# A nanobody against the S-protein homolog of Erythranthe guttata

The binder, a 113-residue nanobody, covers a patch of strands and loops on an S-protein homolog from Erythranthe guttata. This surface combines acidic side chains, accessible backbone and a proline-rich loop near the C-terminus. Every structure and binding change here comes from computation, and none has been measured.

Target sequence: MASEKRKCIITPKYTIYVANSLPSDSPQLRLHCASKDDDLGFHNLTTGQIFKWDFCNSYIQNTLFFCHLWWGSKDRAFVVFSSKHRNECFSHSCYWEADPEGILFDGVYPPQILVKYYDWKNASGI

Starting binder: DVQLQASGGGSVQAGGSLRLSCVASQNIETLLIMGWYRQVPGSQRERVALINKDRKYYAGSVEGRFTISRDNAKNSIYLQMNNLKPEDSAVYYCRALKNRIYWGQGTQVTVSS

Predicted starting complex, target first:
């Protein structure tokens, strides 16, 4: 269960942010994020809201979180954290932002320079 | 809550210049990142320029023509837009990140050929 006050004894604590940077006159962002052990449920974000959680990286380096995001007729599922690529989250923070042009990432919080990692896909097609 | 007030839009001929301003209701030194986005009706809003304490970002289509800047004393950011093209015509929106993302109301920029 994610918590901002969680203490990790052996391994680093990571914090994941998923922010809605979509226009307020467009559909709300719906998200579902989970790992093998934690299902964070479905959430609707209004424009500007940020969904965040923390967790301890596993001792055997096998933690994986993914999120599925929906924006009207578009969606995208992607890995938001993997122990294999944990060094991309330089400050033990992984910042993801849903923007009309796609899904953007910065490995620090507060973010400094956002880079597009993924495009939106059409939810109906495949 | 952070309120953002954008201004400085207007009409110019291609090749002209405009300067957009965005005034924040709070000390902008407490804001993590600010910037400008634009939207043509019927199209999606796109990033134009971002600024934080240390760095600036520009979309490739505006790099070399637009300059973003901060004035902490006036709680403002600016977008200097030079060598404007008809494709720069859009509503420009100011944006800030603090505990969440805040948007200002847009200011219309129209560039005629």
């Amino acid at each position: 269960m994610a918590s901002e006050k969680r203490k990790c004894i052996i391994t680093p604590k990571y914090t994941i942010y998923v922010a809605n940077s979509l226009p307020s006159d467009s559909p709300q962002l719906r998200l579902h994020c989970a790992s093998k052990d934690d299902d964070l449920g479905f959430h609707n974000l209004t424009t500007g809201q940020i969904f965040k959680w923390d967790f301890c990286n596993s001792y055997i380096q096998n933690t994986l979180f993914f999120c599925h995001l929906w924006w009207g007729s578009k969606d995208r599922a992607f890995v938001v954290f993997s122990s294999k690529h944990r060094n991309e989250c330089f400050s033990h923070s992984c910042y993801w932002e849903a923007d009309p042009e796609g899904i953007l990432f910065d490995g620090v919080y507060p973010p400094q320079i956002l880079v597009k990692y993924y495009d939106w896909k059409n939810a109906s097609g495949i | 809550d952070v309120q953002l007030q954008a201004s400085g839009g207007g009409s110019v001929q291609a090749g002209g210049s405009l300067r957009l301003s965005c005034v924040a209701s709070q000390n902008i030194e407490t804001l993590l990142i600010m910037g400008w986005y634009r939207q043509v009706p019927g199209s999606q809003r796109e990033r134009v320029a971002l600024i934080n304490k240390d760095r600036k970002y520009y979309a490739g289509s505006v790099e070399g023509r637009f300059t973003i800047s901060r004035d902490n004393a006036k709680n403002s950011i600016y977008l200097q837009m030079n060598n404007l093209k008809p494709e720069d015509s859009a509503v420009y929106y100011c944006r800030a990140l603090k505990n969440r993302i805040y948007w200002g109301q847009g200011t219309q920029v129209t560039v005629s050929s």

Numbering runs sequentially along each chain and follows no antibody scheme.

Initially, the binder's CDR3 places Arg100 and Ile101 against target Gly48, Arg95 against target Ser21 and Glu97, and Leu97 on target Pro111. The target's proline-rich loop also meets CDR1 Leu32 and CDR2 Tyr57, while framework Arg47 forms a salt bridge with target Glu101. Each candidate is built on the best design so far and compared with it.

## The CDR2 and CDR3 contacts

For N52K, the model expects binding to fall sharply. Binder Asn52, in CDR2, only grazes target Pro111 and Gln112. The lysine variant has no reliable pose, but a long, charged side chain may be hard to accommodate beside this loop.

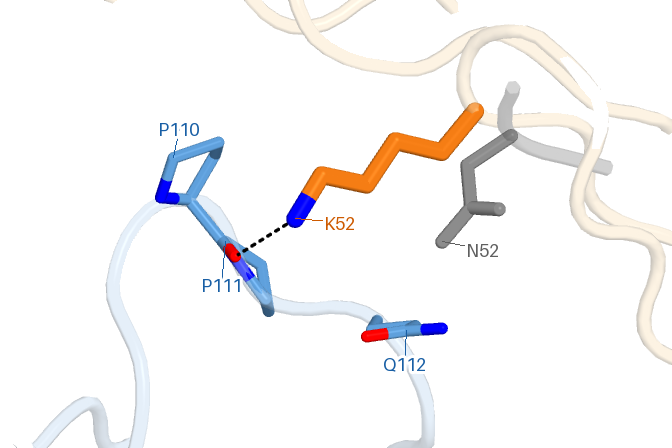
N52K near target Pro110, Pro111 and Gln112, with the old side chain gray, the new one orange and target residues blue. These views use one predicted model apiece and draw its polar contacts as dashes; some don't hold up in repeat predictions, and the text doesn't count them.

Computed for K56N+R100F+I101M: much weaker binding. Binder Lys56 hardly reaches target Ile113, but Arg100 hydrogen-bonds to the backbone of target Thr47, and Ile101 rests on target Ser21 and Gly48. Phenylalanine has no side-chain hydrogen-bond donor, which may matter, though the uncertain pose and joint substitutions leave the cause open.

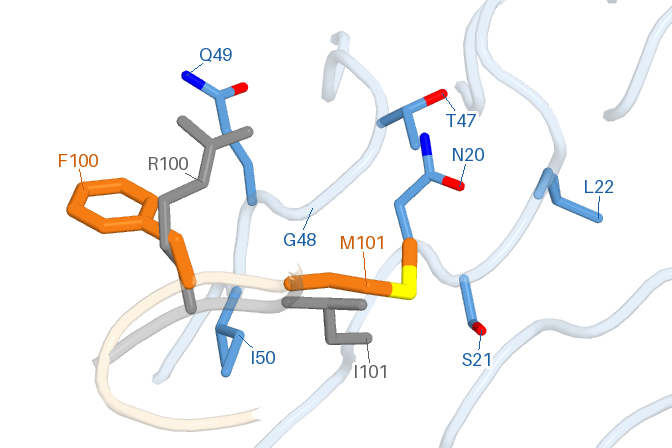
I101M and R100F near target Ser21, Thr47 and Gly48, with the variant laid onto the earlier design's pose.

Introducing L97I greatly decreases the binder's predicted affinity. Binder Leu97 lies against target Pro111, and its isomer cannot be placed with confidence. Isoleucine is similarly hydrophobic but branches closer to the backbone, so shape appears to matter here.

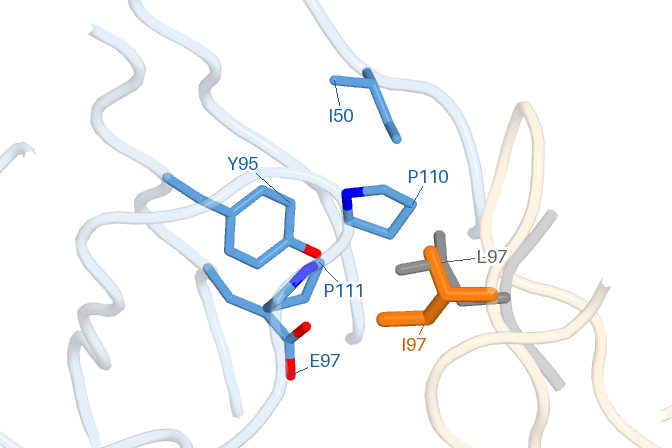
L97I near target Tyr95, Glu97 and Pro111.

R55H+R95S+R100Y is likely a major setback, and its pose is unresolved. Binder Arg55 only brushes target Ile113, whereas Arg95 hydrogen-bonds to target Ser21 and pairs with target Glu97. Serine cannot form that salt bridge, a plausible cost, but the Arg100 side chain that reaches target Thr47 is replaced too.

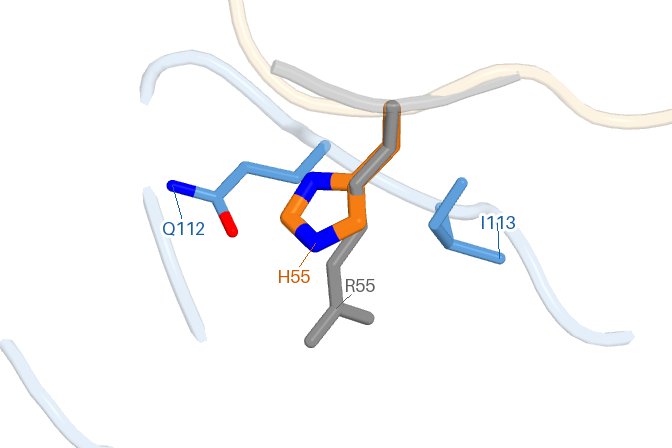
R55H near target Gln112 and Ile113, with the variant laid onto the earlier design's pose.

In this model, R55K+L97G+N99M appears to leave the binder far worse at binding. Binder Arg55 and Asn99 make only marginal contact, with target Ile113 and Ile50 respectively. Glycine removes the side chain covering target Pro111, making it a suspect, although no dependable pose emerges to check this.

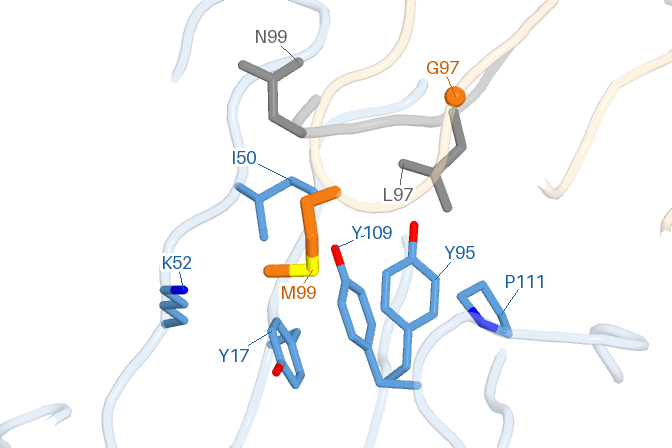
N99M and L97G near target Ile50, Tyr109 and Pro111, with the variant laid onto the earlier design's pose.

## Target Gln112 and Ile50

For M34L+N52S+Y57D, the model expects binding to rise. Binder Ser52 sits against target Gln112, which asparagine only grazed, and binder Ile33 gains contact there too. Asp57 gives up tyrosine's packing on target Ile113, and binder position 34 has no steady contact before or after. Smaller CDR2 side chains may let the loop settle closer, but no single substitution can be credited. All three are carried forward.

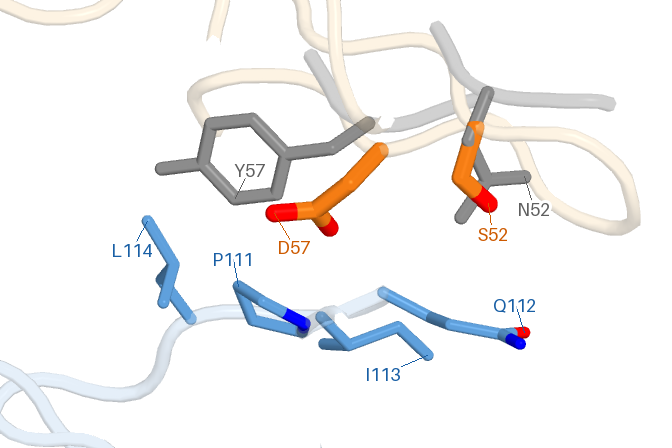
N52S and Y57D along target Pro111, Gln112, Ile113 and Leu114.

Computed for N99D: tighter binding. This CDR3 position stays at the fringe of target Ile50, so its direct contacts do not explain the gain. Elsewhere, the backbone of binder Lys98 gains a hydrogen bond to target Tyr109, while binder Ile33 leaves target Gln112. The added negative charge may influence how the largely basic CDR3 sits. Asp99 is retained in the binder.

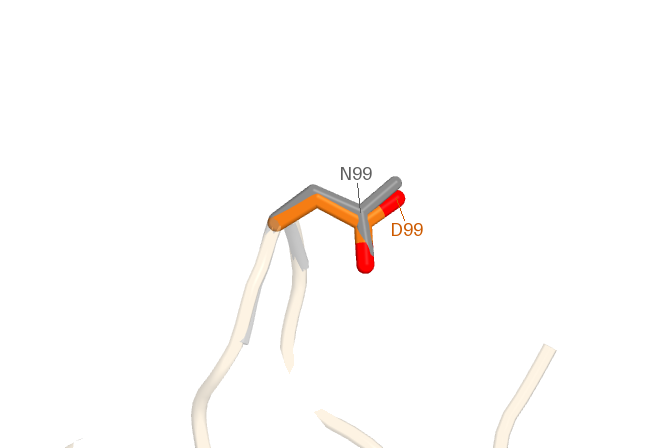
N99D, with no target residue close enough to be drawn.

Introducing D99F greatly lowers predicted affinity and leaves the pose uncertain. Although binder Asp99 scarcely meets target Ile50, a large hydrophobic ring is apparently no substitute. Together with the earlier candidates, this suggests a preference for a small polar side chain.

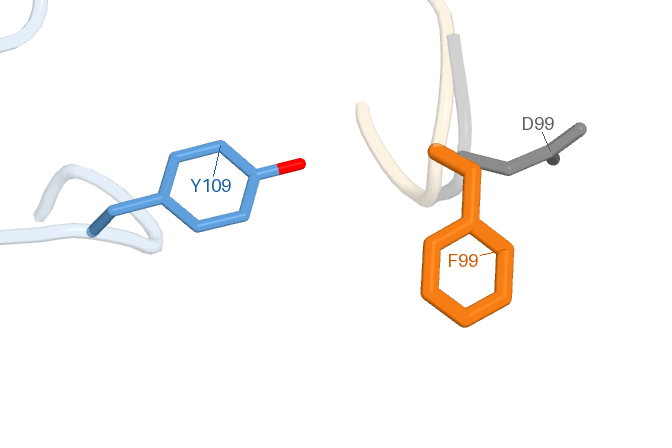
D99F near target Tyr109.

## CDR1 and CDR2 near target Pro111

I33T is likely an improvement. Binder Ile33 only skims target Pro111 and Gln112, whereas threonine hydrogen-bonds to the Pro111 backbone. It keeps the branched shape and adds a hydroxyl, which suits a proline carbonyl. Binder Arg47, Arg55 and Leu97 gain packing on target Leu114, Gln112 and Tyr109 respectively. Binder Ser52 and Lys98 lose hydrogen bonds, and Arg45 leaves target Pro23. Thr33 joins the best design so far.

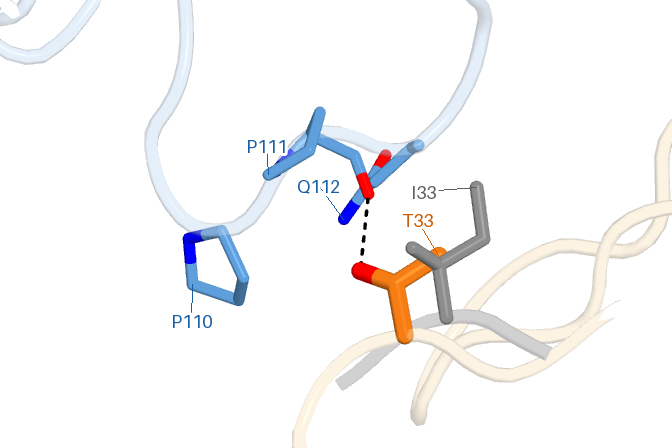
I33T beside target Pro110, Pro111 and Gln112.

In this model, K53G appears to leave the binder better at binding. Neither residue at this CDR2 position touches the target steadily, but binder Thr33 now also packs against target Pro111. The effect is presumably indirect, perhaps through glycine's greater backbone freedom. Gly53 is kept.

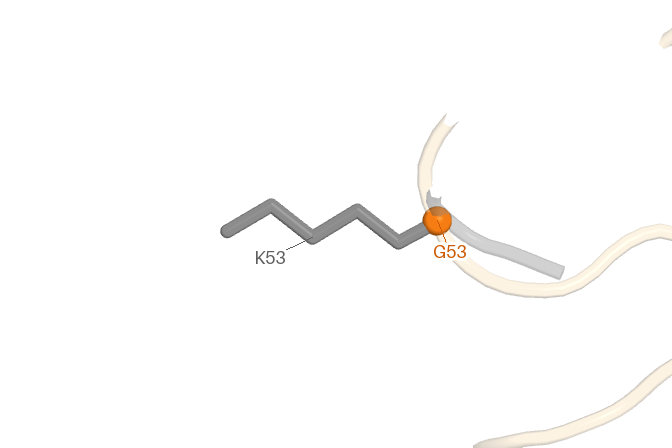
K53G, with no target residue near enough to be shown.

## The loop from target Tyr109 to Ile113

For L97S, the model expects a steep fall in binding. Binder Leu97 by now covers both target Tyr109 and Pro111. No trustworthy pose is found with serine, which is probably too small and polar to cover those rings.

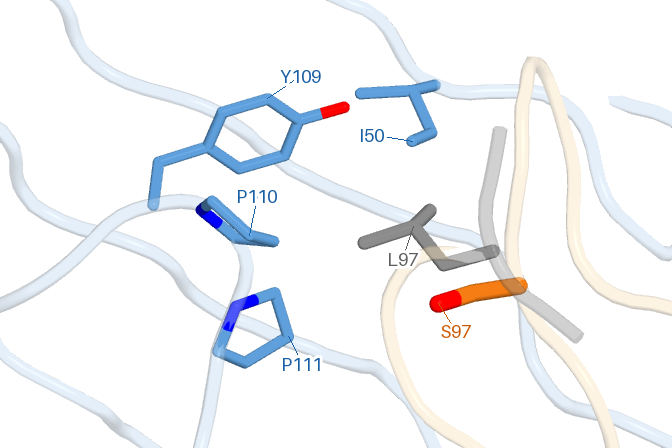
L97S near target Tyr109, Pro110 and Pro111.

Computed for S52H+L97I+I101L: weaker binding. Binder His52 adds contact with target Pro110, and Leu101 preserves isoleucine's contacts, including the backbone hydrogen bond to target Gly48. However, binder Ile97 misses target Tyr109, and Thr33 no longer packs on target Pro111. New polar contacts from binder Arg45 and Lys98 apparently do not compensate, though the individual costs cannot be separated.

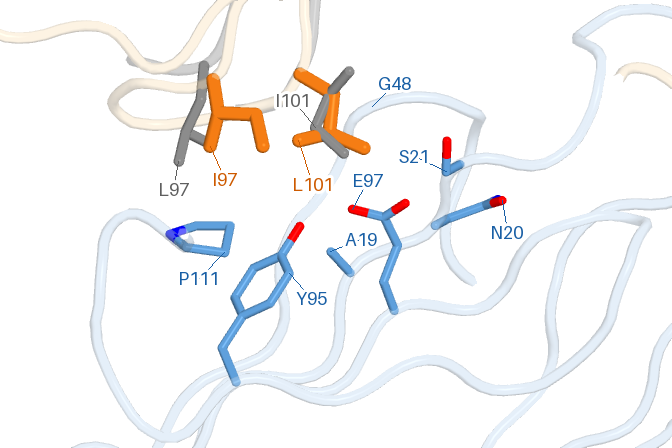
I101L and L97I near target Ser21, Gly48 and Pro111.

Introducing S52K cuts predicted affinity sharply. Binder Lys52 reaches target Pro110 as well as Gln112, yet Thr33 again loses its packing on target Pro111. As with histidine, touching more of the target brings no benefit, possibly because a larger side chain holds the loop away from CDR1.

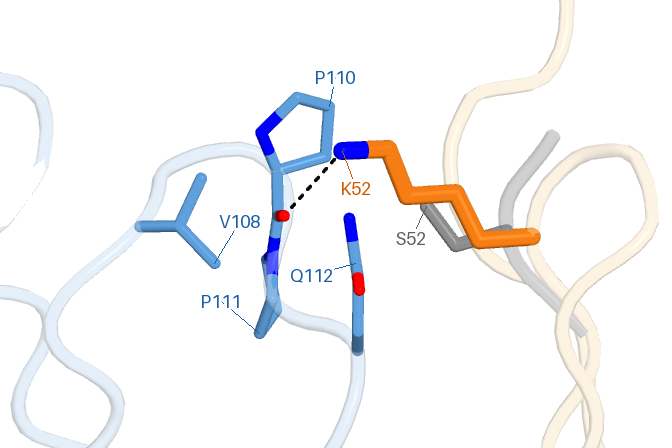
S52K beside target Pro110, Pro111 and Gln112.

T33I+R55I+L97M is likely a large step back, with no reliable pose. It removes the binder side chains that hydrogen-bond to target Pro111 and Gln112, and replaces the leucine on target Tyr109 and Pro111. Reversing the favorable I33T probably contributes, but its share is unknown.

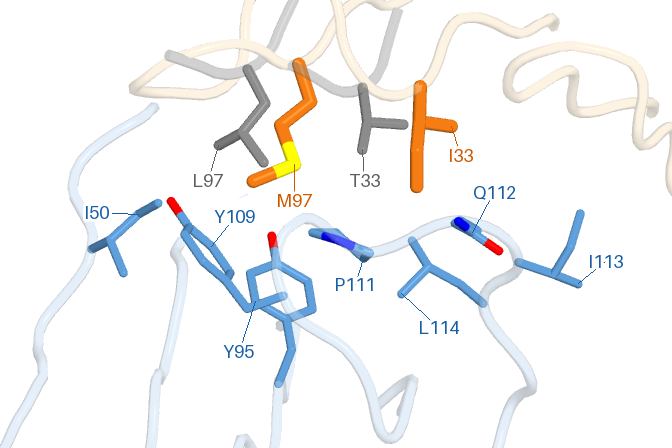
L97M and T33I near target Tyr109, Pro111 and Gln112.

In this model, R55Y+D57E+R100K appears to leave the binder much poorer at binding. Binder Arg55 and Arg100 hydrogen-bond to target Gln112 and Thr47 respectively, and Asp57 now rests on target Ile113. The last two substitutions keep their charges, so reach and geometry may matter, but Tyr55 could equally be responsible and the pose is too uncertain to tell.

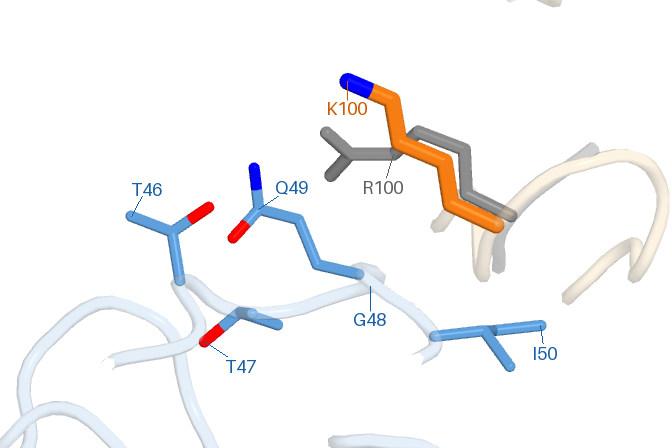
R100K near target Thr47 and Gly48, with the variant laid onto the earlier design's pose.

For T33F, the model expects binding to drop steeply. Binder Thr33 both touches and hydrogen-bonds to target Pro111. The variant cannot be positioned confidently, but phenylalanine lacks the hydroxyl and may be too bulky for this spot.

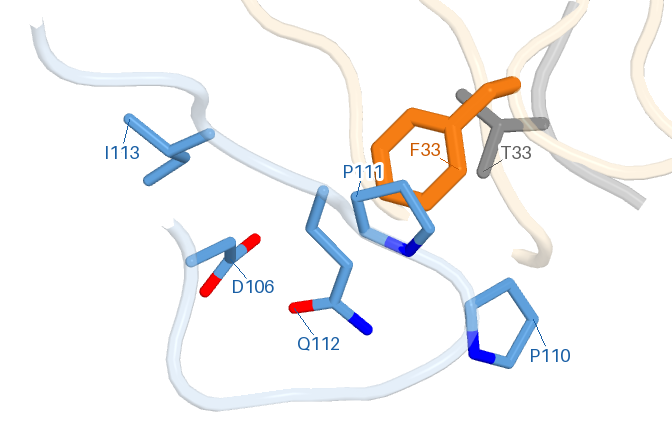
T33F near target Pro110, Pro111 and Gln112, with the variant laid onto the earlier design's pose.

## Target Leu114 and Glu97

Computed for L50Y: weaker binding. At this CDR2 position, tyrosine lies against target Leu114 just as leucine does. Binder Lys98 regains its backbone hydrogen bond to target Tyr109, but Thr33 loses its packing on target Pro111. The larger ring may nudge the target loop out of its close fit.

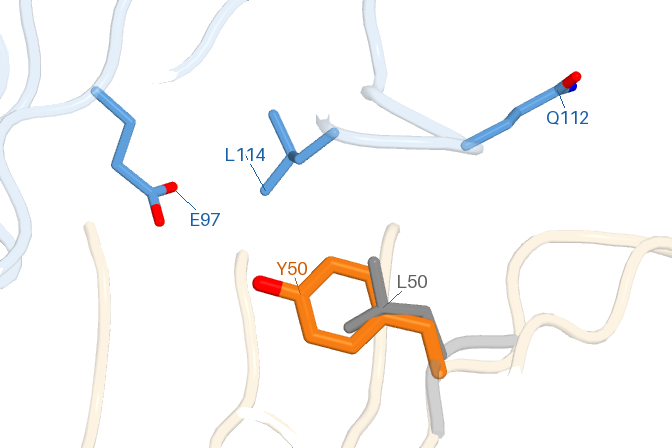
L50Y near target Glu97, Gln112 and Leu114.

Introducing D57N+R95K+L97H strongly reduces predicted affinity. Binder Lys95 keeps arginine's bonds to target Ser21 and Glu97, and His97 adds target Tyr95 to leucine's contacts. Yet binder Asn57 only grazes target Ile113, while Leu32 and Arg55 lose packing on target Tyr109 and Gln112 respectively. A looser fit along the loop may explain the result, but no one substitution is isolated.

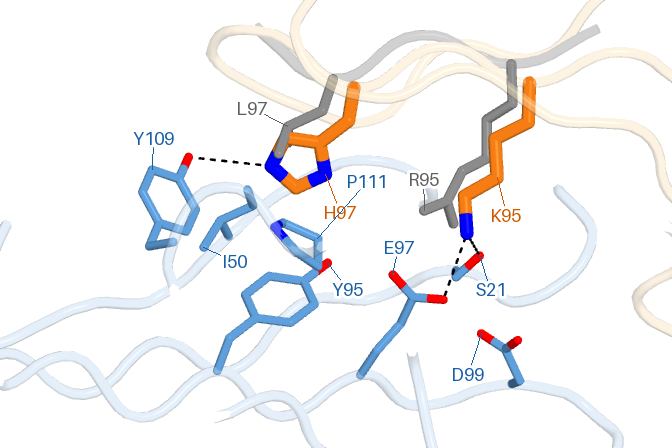
L97H and R95K near target Ser21, Tyr95, Glu97 and Pro111.

## What the target asks of a binder

The best design overall is the K53G candidate, which carries I33T+M34L+N52S+K53G+Y57D+N99D. It has a confidently modelled interface and is predicted to bind far better than the starting binder.

Final binder: DVQLQASGGGSVQAGGSLRLSCVASQNIETLLTLGWYRQVPGSQRERVALISGDRKDYAGSVEGRFTISRDNAKNSIYLQMNNLKPEDSAVYYCRALKDRIYWGQGTQVTVSS

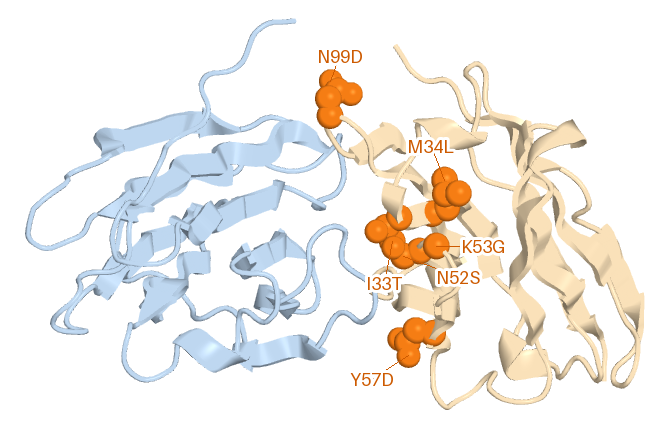
The final complex, with the target pale blue, the binder pale orange and side chains that differ from the start as orange spheres.

The predictions favor a close fit along the target loop from Tyr109 to Leu114. On the binder, that means leucine at 97 over target Tyr109 and Pro111, a small hydrogen-bond donor at 33 for the Pro111 backbone, and a small residue such as serine at 52 beside target Gln112. Binder Leu32, Leu50, Arg55 and Asp57 complete this contact. Glycine at binder position 53 and aspartate at 99 are also favored, apparently for indirect reasons.

The rest of the modelled interface relies on salt bridges from binder Arg95 and Arg47 to target Glu97 and Glu101, on binder Gln44 at target Pro100, and on binder Arg100 and Ile101 at target Thr47, Gly48 and Ser21. None of these is tested alone, so keeping them is a cautious default.

The predictions argue against bulky side chains at binder positions 33, 50, 52 and 99, and against replacing Leu97, even with its isomer. They also disfavor added contacts that come at the expense of the fit between binder Thr33 and target Pro111.